# A minibinder on the loops of a phage tail protein

The surface covered by the binder was a patch of loops, short strands and a helical turn, mixing nonpolar side chains with polar groups and exposed backbone. It belonged to a phage tail protein from Pseudomonas sp. PA15(2017).

Target sequence: MISIKLSPFRGDQPAPSVSTNGFALTINGEVFDFSPLQDGQALPATAVNSEWFTDEITRAGDTLFVTLRLPYGLNPSDAVAFPDPIRVTKAGTVKLPLDAGPDLAELPWPVDGEEAP

Starting 64-residue minibinder: QSFFDYLSKEELIEEARILWEDLKKFNSKIKIFNLDNIDEYSTDQLRAILTVMFAQLEKAKEQQ

All structures were computed, and every verdict on binding was a prediction from a modeled interface score, not a measurement.

At the start, a binder loop lay against target Phe32 and the stretch from Pro44 to Asn49, while the binder's third helix covered target Pro36, Leu37, Gln41 and Leu43. In each trial, a script swapped residues in the reference, the best design so far. Swapped residues always belonged to the binder, and their contact partners to the target.

## The binder loop and the adjoining helix

Trial 1 combined p.Asp5Tyr and p.Ile32Met. Asp5, in the first helix, had no steady contact; Ile32, in the loop, rested on target Phe32 and shared a backbone hydrogen bond with Asn49. Predicted affinity rose, and both swaps were carried forward. Met32 kept those contacts and also reached target Asp33 and Phe34, while Tyr5 found no lasting partner. The longer, flexible methionine probably suited this aromatic patch, although it was not tested alone.

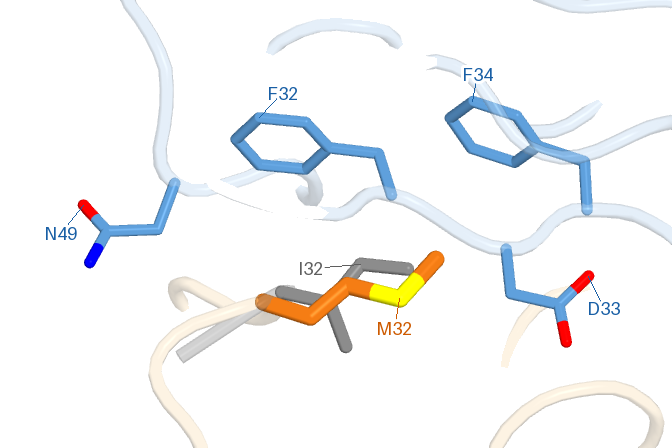
The p.Ile32Met swap, with the old side chain gray, the new one orange, and target Phe32, Asp33, Phe34 and Asn49 blue. The close-ups each come from a single predicted structure, whose polar contacts are dashed; the text goes by what most predictions agree on, which may be fewer bonds.

Trial 2 made p.Phe33Val and p.Asn34Asp in the loop, and p.Arg47His and p.Ala55Asp in the third helix. Phe33 had grazed target Ala47 and Asn49; Asn34 had bonded to Ala47's backbone and leaned on Asn49. Arg47 had brushed Gln41, and Ala55 had rested on Pro36. The variant came out behind in the prediction. These contacts persisted, but Asp55 sat near target Asp33, and binder Val52 lost Pro36 and Leu37. Repulsion between the carboxylates plausibly contributed.

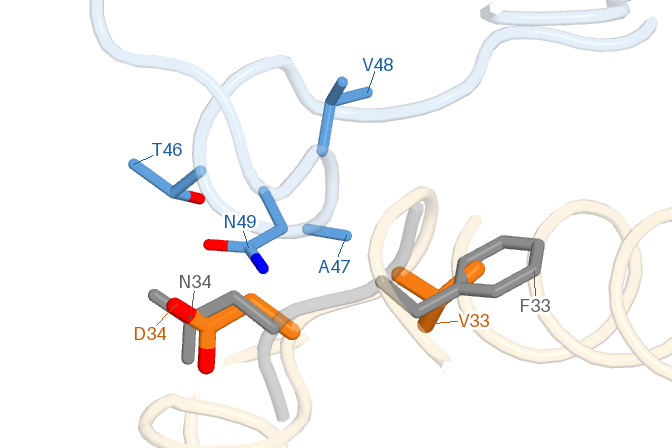
The swaps p.Asn34Asp and p.Phe33Val beside target Thr46, Ala47, Val48 and Asn49.

Trial 3 introduced p.Asn37Lys, p.Tyr41Arg, p.Arg47Asn and p.Ala48Arg. In the loop, Asn37 had skimmed target Thr46, while Tyr41 had covered Pro44, Thr46 and Ala47, hydrogen-bonding to the last two. On the helix, Arg47 had grazed Gln41, and Ala48 had nestled against Gln41 and Leu43. Predicted affinity fell sharply. The binder could not be placed reliably, so no contacts were available to explain the loss.

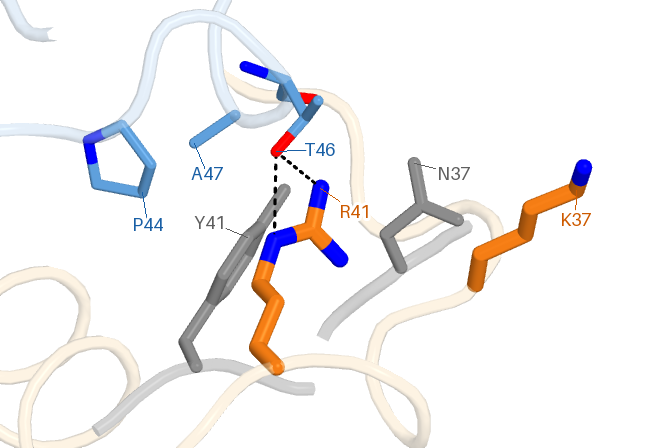
The swaps p.Tyr41Arg and p.Asn37Lys with target Pro44, Thr46 and Ala47.

Trial 4 brought p.Ser2His, p.Arg47Ile, p.Ile49Val and p.Ala55Gly. Ser2 had no steady partner and Arg47 only brushed target Gln41, whereas Ile49 had lain against Leu43, Pro44 and Ala47, and Ala55 against Pro36. The design was superior by the score and became the reference. His2 and Ile47 stayed peripheral, Val49 gave up Ala47, and Gly55 scarcely met Pro36. Binder Asn37 settled onto target Thr46, while Tyr41 lost its bond to that residue's backbone. These mostly lighter contacts did not explain the gain.

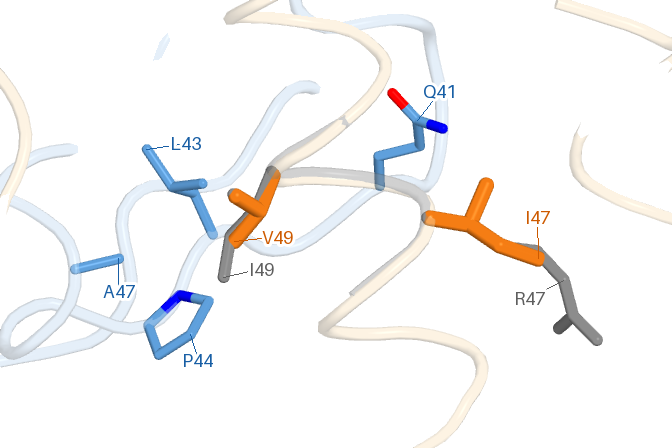
The swaps p.Ile49Val and p.Arg47Ile with target Gln41, Leu43, Pro44 and Ala47.

## The target's aromatic patch

Trial 5 tested p.Met32His, p.Tyr41Leu, p.Gln56Lys and p.Lys59Asn. Met32 had spanned target Phe32 to Phe34, and Tyr41 had engaged Pro44, Thr46 and Ala47. Late in the third helix, Gln56 had bonded to the backbone of target Asp33, while Lys59 formed a salt bridge with Asp33 and a hydrogen bond with Ser35. The set was expected to hurt greatly. His32 retained only Phe32 and the Asn49 bond, Leu41 only Pro44, and the bonds from positions 56 and 59 vanished. The cost probably reflected several of these losses.

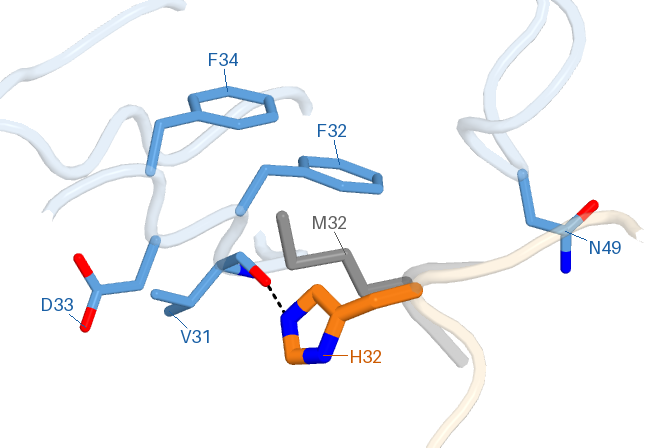
The p.Met32His swap beside target Phe32, Asp33, Phe34 and Asn49.

Trial 6 paired p.Lys31Phe with p.Phe33Asn. Lys31 had bonded through its backbone to target Asn49, and Phe33 had lightly touched Ala47 and Asn49. The pair came out far behind in the prediction. Phe31 took over target Phe32, Asp33 and Phe34, while binder Met32 moved to Ala47 and Asn33 bonded to the backbones of Thr46 and Ala47. Displacing the methionine may have cost more than the new bonds returned.

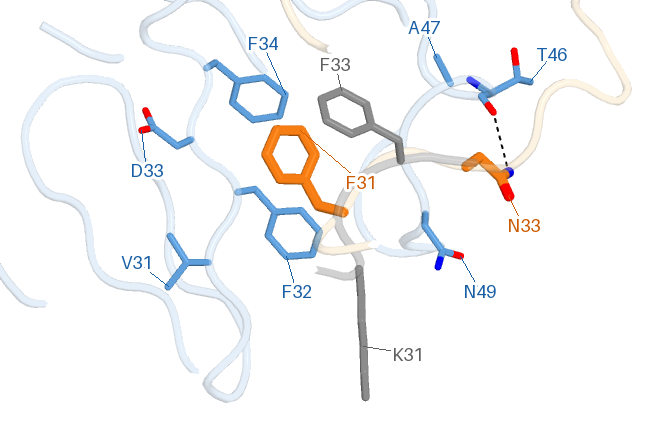
The swaps p.Lys31Phe and p.Phe33Asn with target Phe32, Asp33, Phe34, Thr46, Ala47 and Asn49.

## The strand at target Gln41 and its surroundings

Trial 7 made p.Ala48Glu and p.Gln56Arg. Ala48 had sat against target Gln41 and Leu43, and Gln56 had bonded to Asp33's backbone. Predicted affinity fell steeply. Glu48 met Gln41 and bonded to Ala42's backbone, and Arg56 lay on Asp33 and Pro36. However, binder Gln45 and Thr51 lost their hydrogen bonds to target Glu56 and Gln41, respectively, suggesting that extra bulk at 48 shifted the helix.

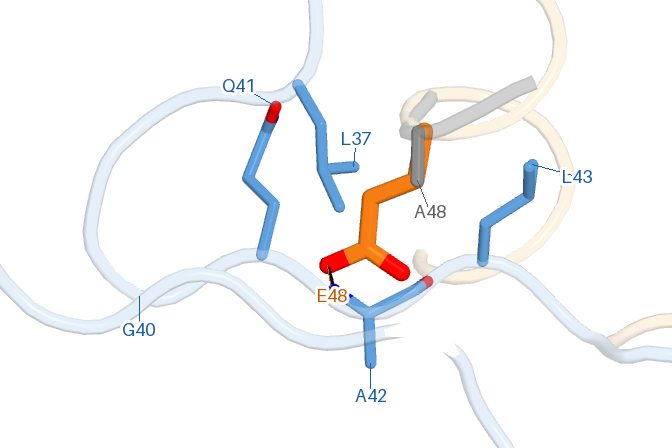
The p.Ala48Glu swap facing target Gln41, Ala42 and Leu43.

Trial 8 joined p.Phe33Leu, at the light contact with target Ala47 and Asn49, to p.Ala48Arg, at the contact with Gln41 and Leu43. The result was far inferior by the score. As in trial 3, which also carried Arg48, no dependable binding arrangement emerged. Arginine may have been too large for the site.

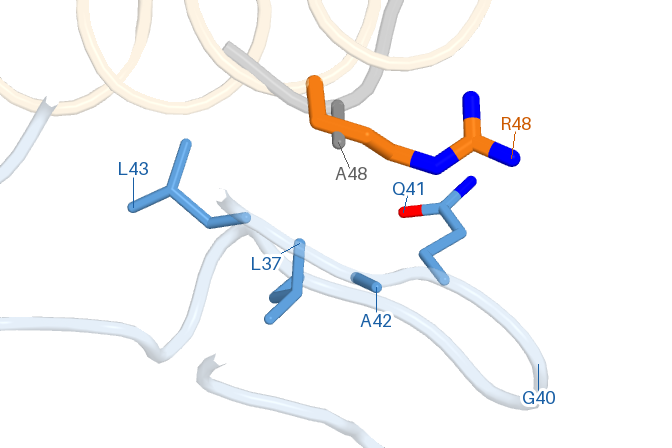
The p.Ala48Arg swap with target Leu37, Gln41, Ala42 and Leu43.

Trial 9 combined p.Phe33Leu with p.Asn34Leu. Both old residues had met target Ala47 and Asn49, Phe33 only faintly. Predicted affinity fell by a wide margin. Leu34 kept the backbone bond and added Val48, and Leu33 made only glancing contacts, while binder Ala48 lost Gln41 and Val52 lost Pro36. A reshaped loop may have unseated the helix.

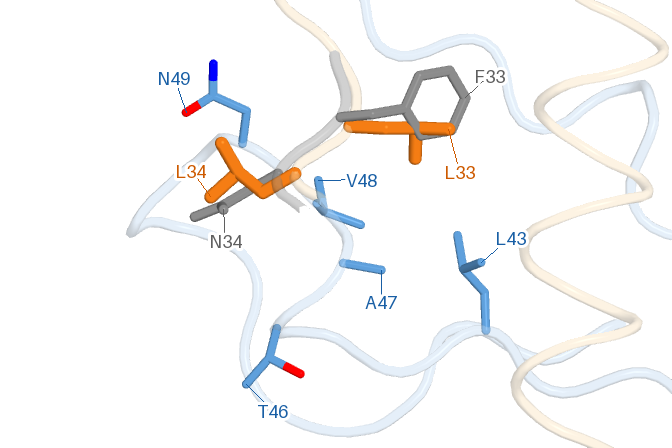
The swaps p.Asn34Leu and p.Phe33Leu near target Leu43, Ala47, Val48 and Asn49.

## The acidic edge and the target's prolines

Trial 10 introduced p.Phe33Tyr, p.Asn37Ser and p.Gly55Tyr. Phe33 had grazed target Ala47 and Asn49, Asn37 had rested on Thr46, and Gly55 had hardly reached Pro36. This design came out far behind in the prediction. Tyr33 remained marginal, Ser37 loosened from Thr46, and Tyr55 pressed on Pro36. Binder Lys59 lost its salt bridge, possibly because of the bulky ring one helical turn away.

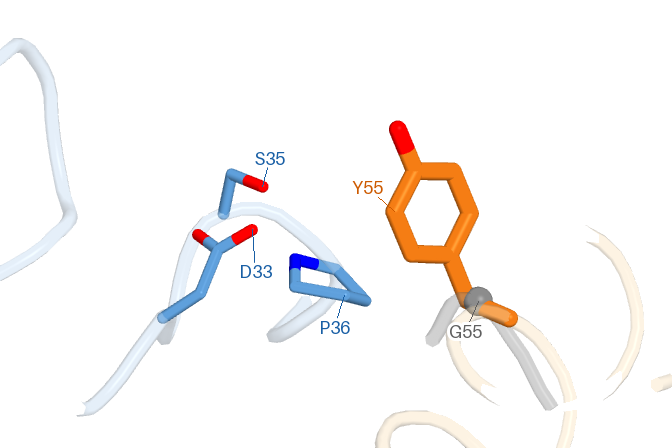
The p.Gly55Tyr swap beside target Asp33, Ser35 and Pro36.

Trial 11 made p.Tyr5Met and p.Lys31Arg. Tyr5 by now brushed target Gln41, and Lys31 held its backbone bond to Asn49. Predicted affinity was essentially unchanged, and the reference stayed. Met5 had no steady contact; Arg31 kept the bond and added a salt bridge to target Glu30. Exposed ion pairs compete with water, which may have limited any benefit.

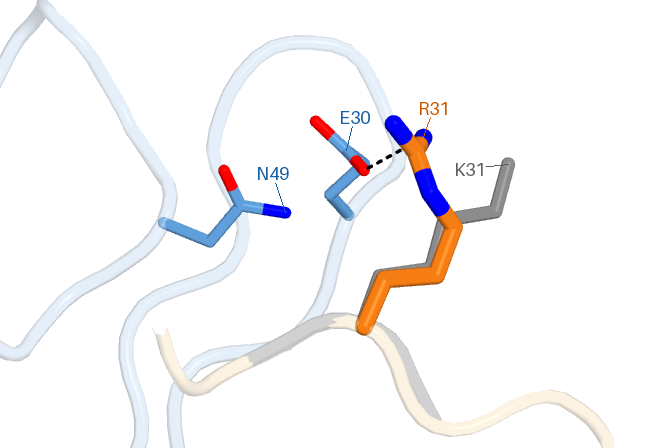
The p.Lys31Arg swap with target Glu30 and Asn49.

Trial 12 tested p.Ala48Ile and p.Lys59Ala. Ala48 had touched target Gln41 and Leu43, and Lys59 had engaged Asp33 and Ser35. The pair was expected to hurt. Ile48 added Ala42, but Ala59 had no lasting partner, and binder Gln45 and Thr51 lost the same bonds as in trial 7. Both crowding and the missing salt bridge were plausible causes.

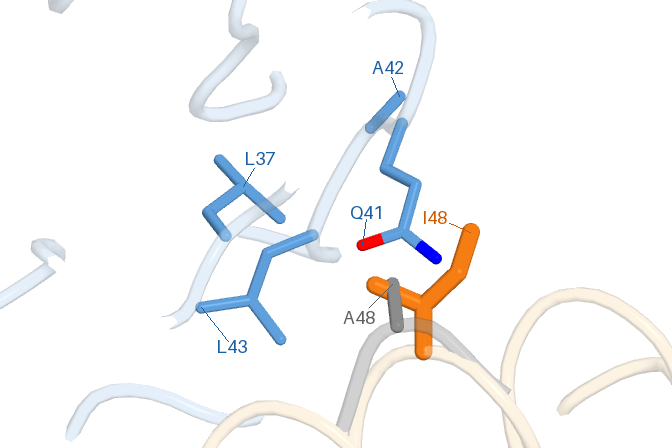
The p.Ala48Ile swap facing target Leu37, Gln41, Ala42 and Leu43.

Trial 13 exchanged aromatics through p.Phe33Tyr and p.Tyr41Phe. Phe33 had skimmed target Ala47 and Asn49; Tyr41 had covered Pro44 and Ala47 and hydrogen-bonded to Thr46 and Ala47. The variant was about level by the score and was not retained. Tyr33 remained marginal, and Phe41 lay across Pro44, Thr46 and Ala47 without those bonds. The ring at 41 therefore seemed more important than its hydroxyl, and Tyr33 an unlikely sole cause of the loss in trial 10.

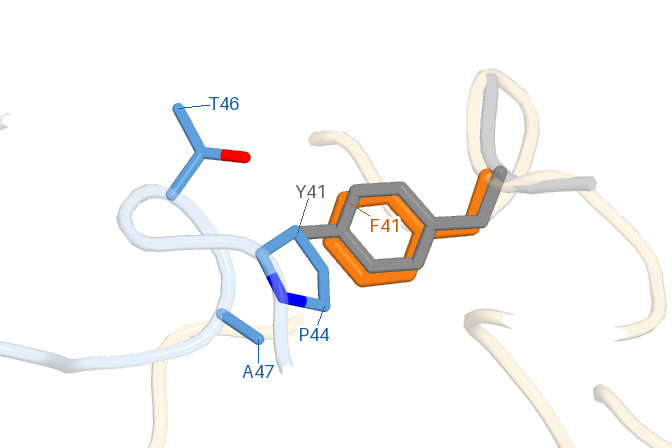
The p.Tyr41Phe swap over target Pro44, Thr46 and Ala47.

Trial 14 paired p.Val52Ile with p.Gly55Met. Val52 had contacted target Pro36, Leu37 and Leu43, while Gly55 only grazed Pro36. Predicted affinity fell. Ile52 kept the same partners and Met55 settled on Pro36, but the Lys59 salt bridge broke again. As with tyrosine, bulk at 55 may have held the helix away from target Asp33.

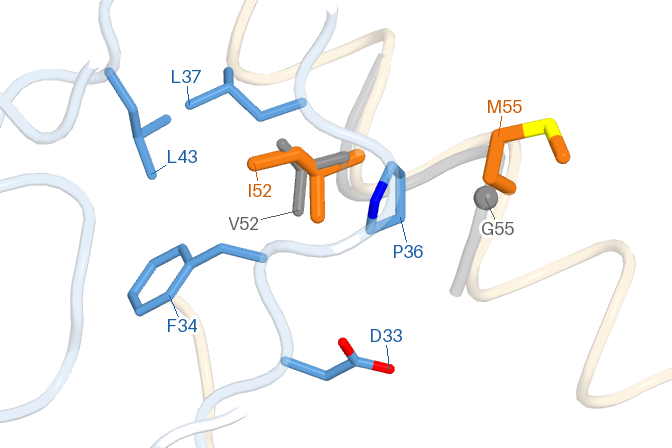
The swaps p.Val52Ile and p.Gly55Met near target Asp33, Pro36, Leu37 and Leu43.

Trial 15 brought p.Ile18Arg, p.Leu50Ala and p.Gln56Asn. Neither Ile18, in the second helix, nor Leu50, in the third, had a steady contact; Gln56 had bonded to the backbone of target Asp33. The design came out ahead in the prediction and became the reference. Asn56 preserved that bond, and Arg18 and Ala50 stayed off the interface. Binder Tyr5 gained a hydrogen bond to target Gln41, while Val52 lost Pro36. The helices may have repacked, but the contacts offered no clear explanation.

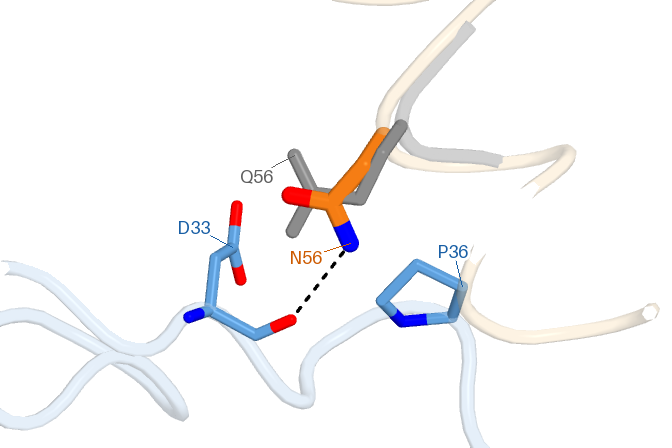
The p.Gln56Asn swap beside target Asp33 and Pro36.

Trial 16 combined p.Lys31Gln, p.Met32Asn, p.Ile47Ser and p.Val49Ala. Lys31 and Met32 had bonded to target Asn49, with Met32 also covering Phe32 to Phe34; Ile47 had brushed Gln41, and Val49 had rested on Leu43 and Pro44. The variant was far inferior by the score. Gln31 moved onto target Phe32 and Asp33, and Asn32 left that patch to bond with Glu30. Ser47 stayed peripheral, Ala49 scarcely reached Leu43, and binder Tyr5 and Thr51 lost their bonds to Gln41. The new polar contacts apparently could not offset the lost nonpolar packing.

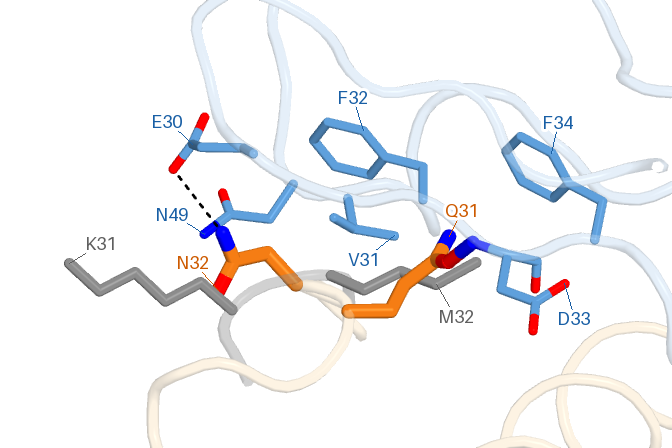
The swaps p.Met32Asn and p.Lys31Gln with target Glu30, Phe32, Asp33, Phe34 and Asn49.

## The whole interface

The design from trial 15 was the best overall, with a confidently modeled interface and predicted affinity far above the start. It carried p.Ser2His, p.Asp5Tyr, p.Ile18Arg, p.Ile32Met, p.Arg47Ile, p.Ile49Val, p.Leu50Ala, p.Ala55Gly and p.Gln56Asn.

Final sequence: QHFFYYLSKEELIEEARRLWEDLKKFNSKIKMFNLDNIDEYSTDQLIAVATVMFGNLEKAKEQQ

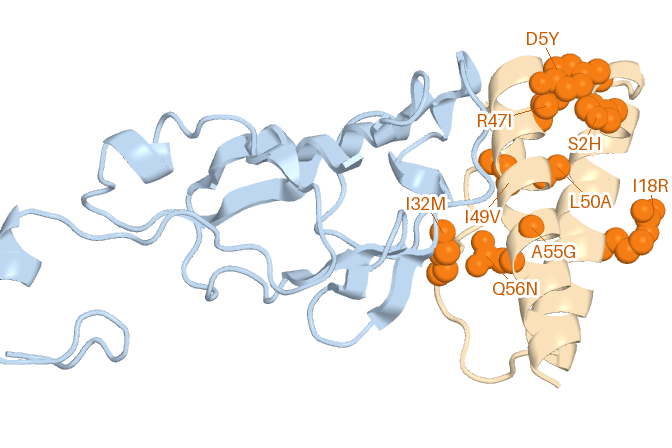
The final complex, with the target pale blue, the binder pale orange, and side chains that differ from the start as orange spheres.

Because swaps always came in groups, preferences at single positions remained inferences. In the binder loop, the predictions favored methionine at 32 against the target's phenylalanines, an aromatic ring at 41 over target Pro44 and Ala47, and intact backbone bonds from positions 31, 32 and 34. Along the third helix, they favored alanine at 48, valines at 49 and 52 around target Leu43, and minimal bulk at 55. Polar partners completed the fit: binder Gln45 with target Glu56, Tyr5 and Thr51 with target Gln41, and Asn56 and Lys59 with target Asp33. The predictions disfavored designs with larger or acidic residues at 48 or 55, polar residues at 32, nonaromatic residues at 33 or 41, or no salt bridge from 59.